# Antibody variants against a Negativicutes cupin barrel protein

The target is a cupin superfamily barrel domain protein from Negativicutes. The site combines a helix and loop near its N-terminus, several strand residues, a short internal loop and the acidic C-terminal tail.

Target sequence: MSVFPEIIRHIPQRDYGIEGLTVRVDHTSTGTVYFVSAEKEVHFPEHAHAEQWTIVVSGKCLLTMDGATRTYQQGDTYVIPGNKKHQITLCAGYAEVDYVDDPCDGEA

Starting antibody Fv: VH: EVTLKESGPALVKPTQTLTLTCTFSGFSLNKGYVGLGWIRQPPGKALEWLANIESDILKSYNPSLKNRLTISKDTSKNQVVLTMTNMDPVDTATYYCARIYKFNLDVWGQGTMVTVSS VL: DIQMTQSPSSLSASVGDRVTITCLASEDIYSYLAWYQQKPGKAPKLLIYAADNLESGVPSRFSGSGSGTDYTLTISSLQPEDFATYYCQQYQDSSYTFGGGTKVEIK

Predicted complex (target, then binder):
């Protein structure tokens, strides 16, 4: 049972090689939108990328950044600053939408 | 100018591990819409996708080969490395790396031929 | 995995002919389909993405069409440099899959 409607479920996937994780990605001229869901607990290692805004659609996650871990749950939003190292755990039943400041028009 | 070049051994013995390096220039792997993929082609046969990498955590593998493949990047050297364990004569192929741009393999390296035999 | 069945496996044609190549997906891929051209001894070259969008620098005699599970590459007037093998490839799911290829040969 997908939290996301059909108009999102056909968007192309990226596979992280993690069982139970589904990531769909829409690259636009203004930024990249990620639609993420996890059937099982998922652990992402420490990484960094362009600034990210996130809204939690269902379930909860644990975000570790600047030596602190915070829990976010349905209806919460958070921002990960650009190039800030972070790691995240998604609990089973999790879903989120991310907007990343990574527009696709400026490859130089 | 975007360029990619595959390097690695031309001959591998059965059961050995193949290590291939893709050295690229003219772009960086620091954008979510840019990645690098590996594709192979046995002589006279169709293209077969092996693996993609977009970031340290964004990697995907051909399901039929997933237990044999590892992909990684070294951004300080503009390189992506593919390893494939337990090589067999059926793995004889030309191996290509290619840039991923918004899901598509838009620029390809020239390929490197790998022969697996005793 | 989404299987891609490409037909014909080969065809013979003359310069100036209209050539059509078809690709059938085992399930709906929502137009997330690319076409590649490969000349002997060379790497593949991207021609078309998202079923019907020409990659920059690709001649307008190439076109793509289709939806759902059925997709077609058309060359409206075959040129000498178009004798090559053509592959379709779906990217709707994370496991990319290629068709078996269509070799276009001189008649």

All structures and binding effects here come from computer modelling rather than measurement. H: and L: mark the antibody's heavy and light chains, each numbered sequentially, and residues without a prefix belong to the target. Each variant is made from and compared with the parent sequence, meaning the best design so far.

## Around the target's Arg14 loop

The first variant, H:L58I in CDR-H2, leaves predicted binding about the same. H:Leu58 rests against Arg14 and Tyr16, and isoleucine keeps both contacts. The two side chains are equal in size and similarly hydrophobic, so this spot seems indifferent to where the branch sits. The parent sequence keeps leucine.

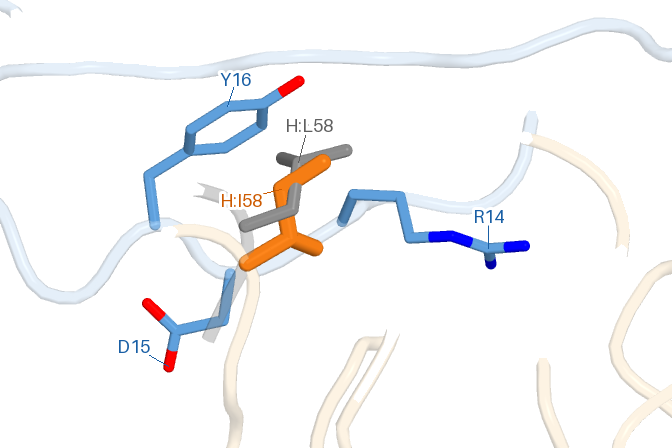
H:L58I beside Arg14, Asp15 and Tyr16, with the old side chain in gray, the new one in orange and target residues in blue. The close-ups each come from a single predicted structure, whose polar contacts are dashed; the text follows the consensus of the predictions, so the two can differ.

With L:S94R in CDR-L3, computed binding goes down. L:Ser94 lies against Arg14 and Asp15, whereas the arginine cannot be placed reliably, so its contacts are unknown. A long, positive side chain may be hard to accommodate next to the target's own Arg14, even with an aspartate nearby. Serine stays.

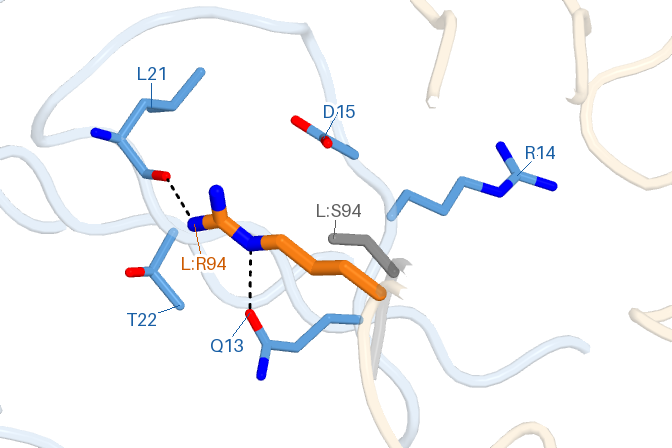
L:S94R with Gln13, Arg14, Asp15, Leu21 and Thr22.

## CDR-H1 and the start of the target's tail

H:S28Y ranks about level with the parent sequence. Neither serine nor the much larger tyrosine makes a lasting contact with the target from this CDR-H1 position. Extra aromatic surface presumably offers little without a partner to lie against, and the change is dropped.

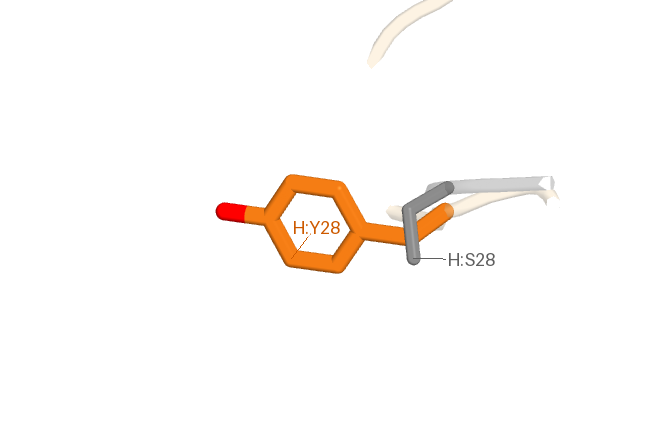
H:S28Y, with no target residue close enough to be drawn.

H:G32S is predicted to stabilize the complex. H:Gly32 hydrogen bonds to Asp102 through its backbone, and serine keeps that bond while adding one from its side chain. A small hydroxyl donor suits a carboxylate at close range, which is the likely source of the gain. It comes even though H:Tyr33 loses its packing against Asp102 and H:Ile57 loses contact with His47. This variant becomes the parent sequence.

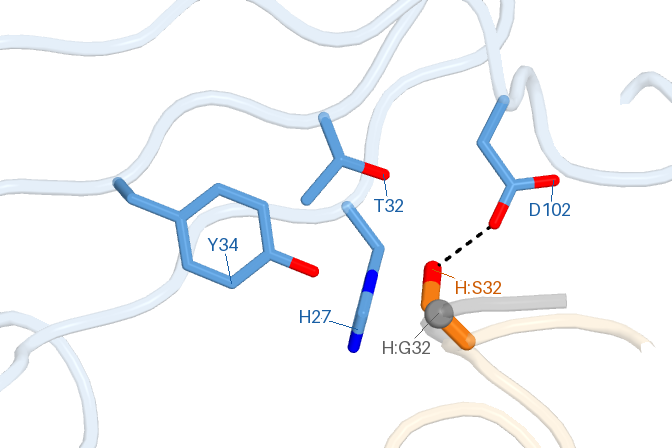
H:G32S among His27, Thr32, Tyr34 and Asp102.

Next door, H:Y33I makes the modelled interaction weaker. The tyrosine ring spans His27, Pro103 and Cys104, while isoleucine reaches only His27 and Cys104. A new hydrogen bond from H:Ser32 to Tyr34 and new packing of H:Tyr101 against Cys104 do not compensate. Aromatic faces pack well against proline, so losing the broad, flat ring is a plausible cause. Tyrosine is retained.

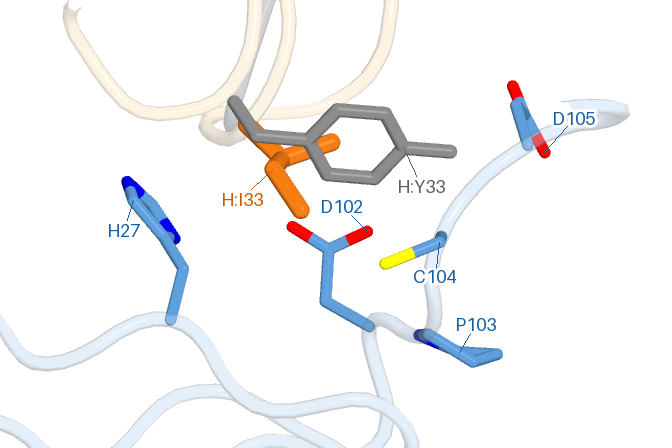
H:Y33I beside His27 and the tail from Asp102 to Asp105.

## CDR-L3 and CDR-H2 along Gln13 to Tyr16

For L:Y96F in CDR-L3, computed binding holds steady. Removing the hydroxyl removes the hydrogen bond to Arg14, and the phenylalanine only grazes Gln13. Elsewhere, L:Ser94 comes away from Arg14 and H:Ile57 regains His47. The hydrogen bond appears dispensable, although the parent sequence keeps its tyrosine.

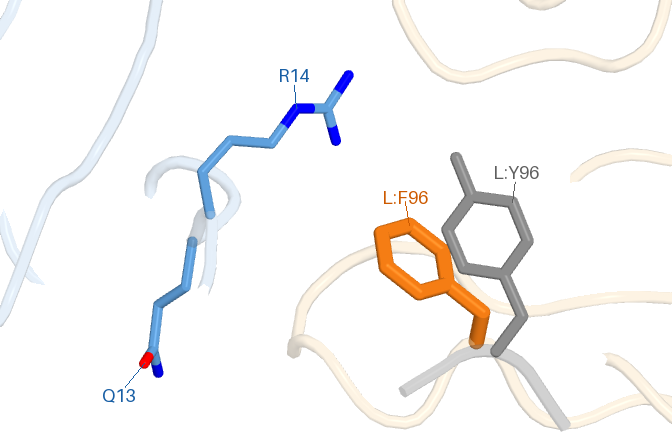
L:Y96F near Gln13 and Arg14.

H:L58F ranks neither better nor worse. Leucine touches both Arg14 and Tyr16, but phenylalanine touches only Tyr16, and the bond from L:Tyr96 to Arg14 also goes. In exchange, H:Ser32 hydrogen bonds to Thr32 and H:Ile57 meets His47. All the hydrophobic residues tried at this position reach Tyr16, which may be all it requires. Leucine remains.

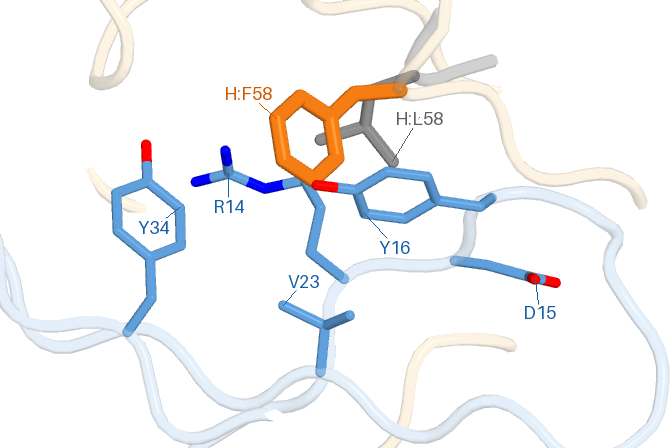
H:L58F with Arg14, Asp15, Tyr16, Val23 and Tyr34.

The neighbouring change H:I57F has little effect on predicted binding. In the parent sequence, isoleucine leans on Tyr16, and the phenylalanine settles against Pro45 instead. H:Ser32 gains a hydrogen bond to Thr32 while L:Tyr30 loses one to Glu6. This looks like a trade between comparable hydrophobic contacts, and it is not carried forward.

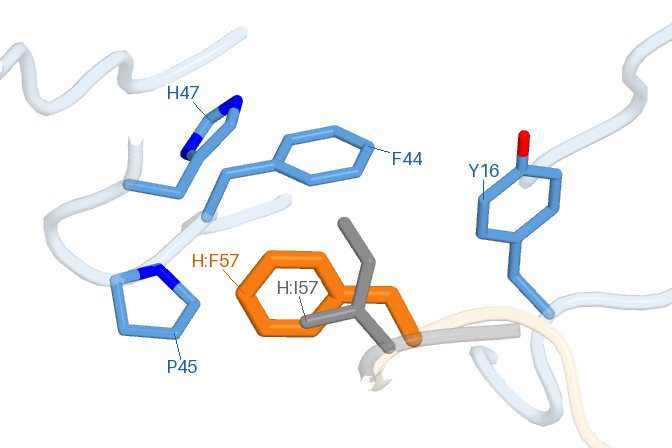
H:I57F among Tyr16, Phe44, Pro45 and His47.

Back in CDR-L3, L:Y96W leaves the modelled interaction about as strong as before. Tryptophan gives up the tyrosine's hydrogen bond to Arg14 and finds no consistent partner on the target. Heavy-chain contacts appear instead: H:Ser32 bonds to Thr32, H:Ile57 touches His47, and H:Ser60 touches Asp15. As with phenylalanine, a different aromatic residue is tolerated without any advantage, so tyrosine stays.

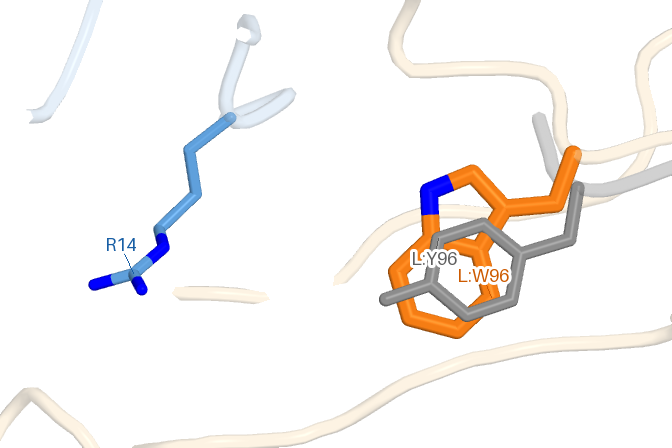
L:Y96W shown with Arg14.

With L:D93I in the same loop, computed binding goes up. Both aspartate and isoleucine only brush Gln13 and Arg14, so their direct contacts do not explain the result. Around them, the backbone of L:Tyr91 gains a hydrogen bond to Arg14, L:Tyr96 loses its own, and H:Ile57 picks up His47. The β-branched residue might favor a more suitable loop shape, or removing a charge might make this edge of the interface cheaper to shield from water. The change joins H:G32S in the parent sequence.

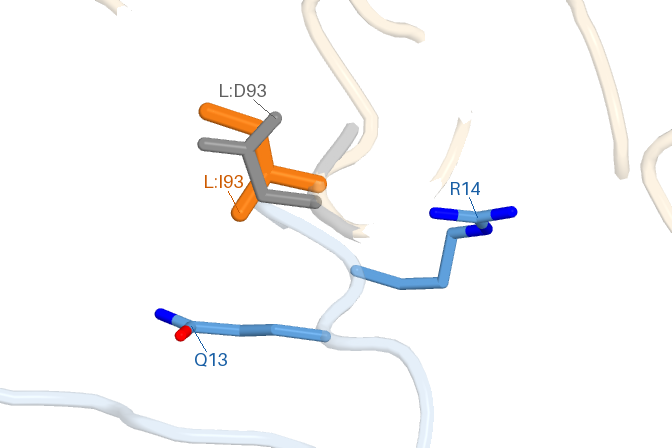
L:D93I next to Gln13 and Arg14.

## The ends of CDR-H1 and CDR-L2

Predicted binding is stronger with H:G35A, at the end of CDR-H1. Neither glycine nor alanine is in sustained contact with the target, so the effect is probably indirect. In CDR-H2, H:Glu54 gains packing against Arg14 and Tyr16 and a hydrogen bond to Tyr16. Meanwhile, H:Ile57 leaves Tyr16, H:Leu58 leaves Arg14, and the L:Tyr91 backbone bond to Arg14 disappears.

Alanine adds a methyl group and restricts the backbone more than glycine does. It may fill a small space within the antibody and settle the neighbouring loops, though that is an inference. The parent sequence takes on this change.

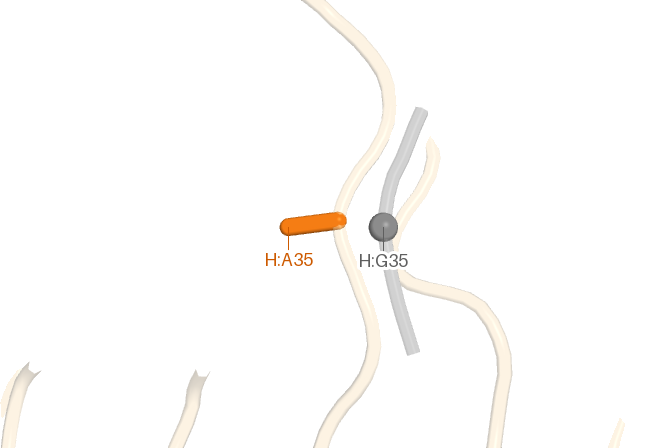
H:G35A, with no target residue near enough to show.

L:E55T in CDR-L2 makes no appreciable difference to the ranking. It shortens the side chain and removes a negative charge, but neither residue holds a contact with the target. H:Tyr101 gains packing against Cys104 and Gly106, evidently without a net benefit. Glutamate is kept.

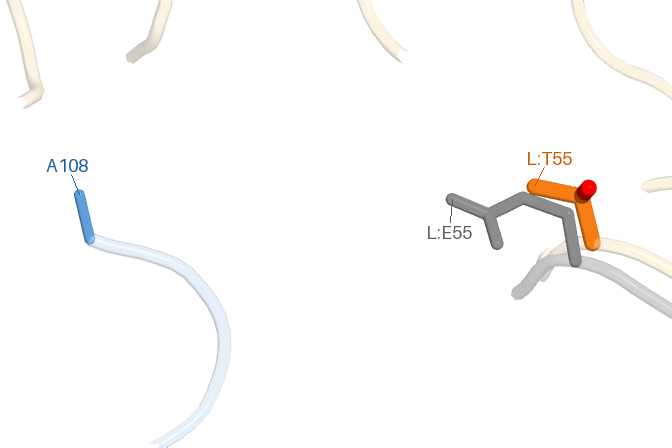
L:E55T shown with Ala108.

## The Pro103 patch and the N-terminal loop

H:Y33F is predicted neither to stabilize nor to destabilize the complex. In the current parent sequence, tyrosine lies against His27, Asp102, Pro103 and Cys104. Phenylalanine preserves all of these contacts, and H:Ser32 adds packing against Asp102. Set beside the isoleucine variant, this suggests that the ring does the work and the hydroxyl is optional. The parent sequence is unchanged.

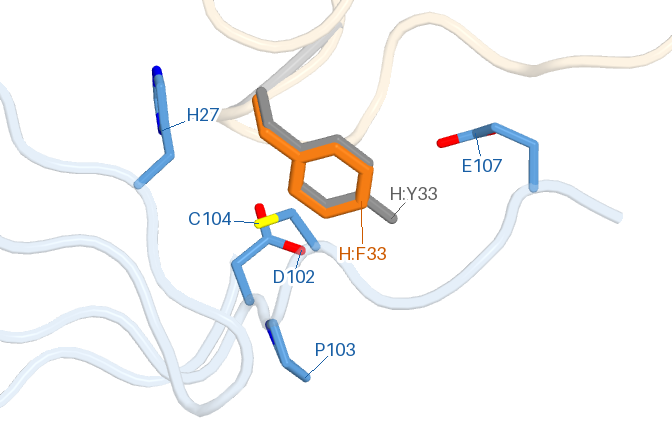
H:Y33F with His27, Asp102, Pro103, Cys104 and Glu107.

L:S94R, now made in the updated parent sequence, ranks worse. Here serine forms a backbone-to-backbone hydrogen bond with Gln13, sits against Arg14 and hydrogen bonds to the backbone of Asp15. Arginine keeps the Gln13 and Arg14 contacts, but it loses the Asp15 bond and brings its positive charge close to Arg14. A new bond from L:Ser95 to Asp15 does not make up the difference. Charge repulsion and the loss of a small, well-placed side chain could account for both results with this change. Serine stays again.

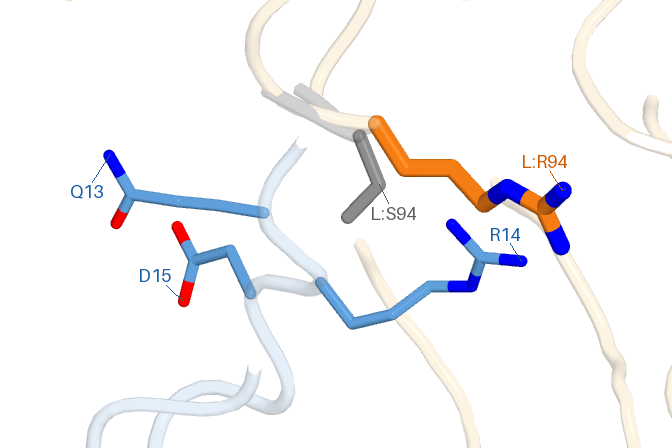
L:S94R alongside Gln13, Arg14 and Asp15.

After L:Q92E, computed binding is essentially where it was. Glutamine hydrogen bonds to the backbone of His10, and its own backbone pairs with that of Gln13. Glutamate keeps the pairing but loses the His10 bond, as expected when an amide donor becomes a carboxylate. It gains a hydrogen bond to Gln13 and a salt bridge with Arg24. These gains and losses seem to cancel, and glutamine is retained.

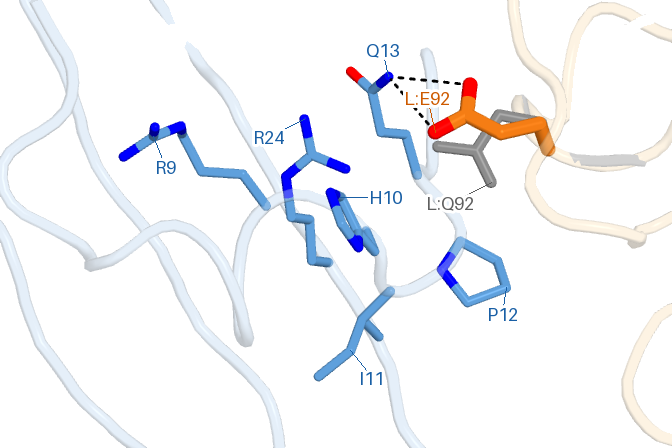
L:Q92E with Arg24 and the stretch from Arg9 to Gln13.

## The flanks at Asp102, His10 and the C-terminus

H:K31R in CDR-H1 gives much the same predicted binding. Lysine already rests against Asp102, and arginine keeps that contact while adding a salt bridge. The positive charge is present either way, and exposed ion pairs compete with water, which may be why the bridge adds so little. The change is not adopted.

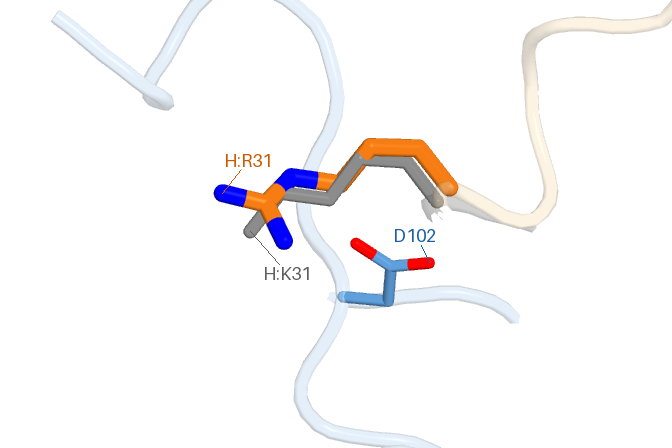
H:K31R next to Asp102.

In CDR-L1, L:Y30F ranks on a par with the parent sequence. Both rings lie against His10 in the target's N-terminal helix. The hydrogen bond to Glu6 seen in the starting design is already absent at this stage, so the hydroxyl apparently has little to contribute. Tyrosine remains.

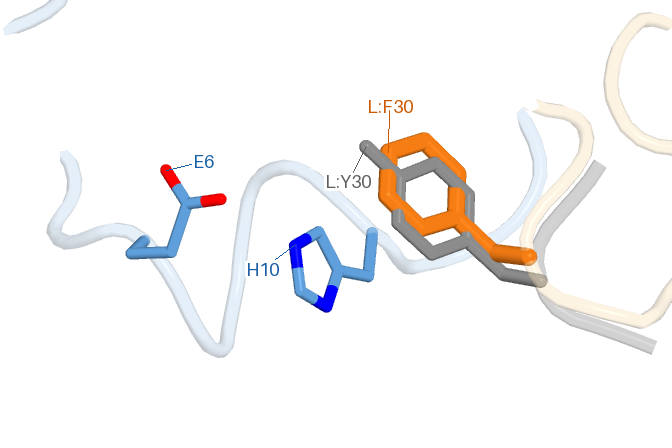
L:Y30F near Glu6 and His10.

With H:Y101H in CDR-H3, the strength of the modelled interaction hardly moves. Tyrosine hydrogen bonds to the backbone of Gly106 and touches Ala108, while the shorter histidine keeps only the Ala108 contact. Chain ends are often mobile, so a bond to the tip of the tail may be worth little. The parent sequence keeps tyrosine.

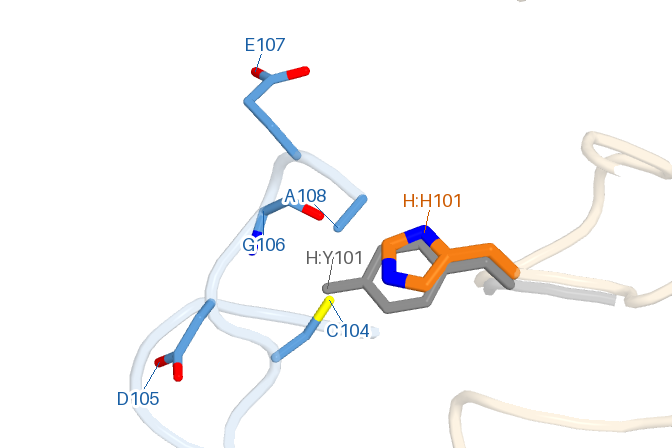
H:Y101H beside the tail from Cys104 to Ala108.

## The interface as a whole

The best design combines H:G32S, L:D93I and H:G35A, and its predicted binding is far stronger than that of the start. Its interface is modelled with confidence.

Final sequence: VH: EVTLKESGPALVKPTQTLTLTCTFSGFSLNKSYVALGWIRQPPGKALEWLANIESDILKSYNPSLKNRLTISKDTSKNQVVLTMTNMDPVDTATYYCARIYKFNLDVWGQGTMVTVSS VL: DIQMTQSPSSLSASVGDRVTITCLASEDIYSYLAWYQQKPGKAPKLLIYAADNLESGVPSRFSGSGSGTDYTLTISSLQPEDFATYYCQQYQISSYTFGGGTKVEIK

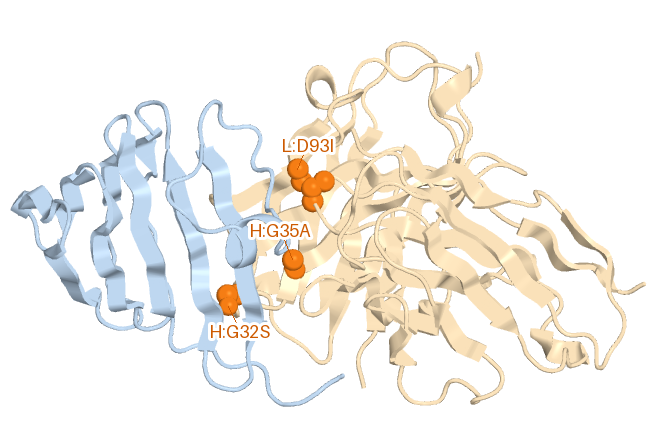
The whole final complex, with the target in pale blue, the binder in pale orange and the side chains that differ from the start as orange spheres.

At the start of the target's tail, the predictions favor a small hydrogen bond donor next to an aromatic ring. H:Ser32 bonds to Asp102 and Thr32, while H:Tyr33 covers His27 and Asp102 to Cys104. Phenylalanine serves about equally well as the ring.

Along the N-terminal loop, they favor a small polar residue at L:Ser94, whose backbone joins that of L:Gln92 in pairing with Gln13. Between them, isoleucine is preferred to aspartate, and in the final model L:Ile93 lies against Gln13 and Asp15. H:Glu54 forms a salt bridge with Arg14 and a hydrogen bond to Tyr16, perhaps with indirect support from H:Ala35. Hydrophobic residues cover the adjoining surface, H:Leu58 on Tyr16 and H:Ile57 on Phe44, Pro45 and His47, with some latitude in shape. H:Lys102, H:Phe103 and L:Tyr32 also contact the target but, like H:Glu54, are never varied, so their preferences are untested.

The changes to avoid, by these predictions, are arginine in place of L:Ser94, next to Arg14, and a smaller aliphatic residue such as isoleucine in place of the H:Tyr33 ring. Bulkier aromatics and added salt bridges bring no computed gain where they are tried.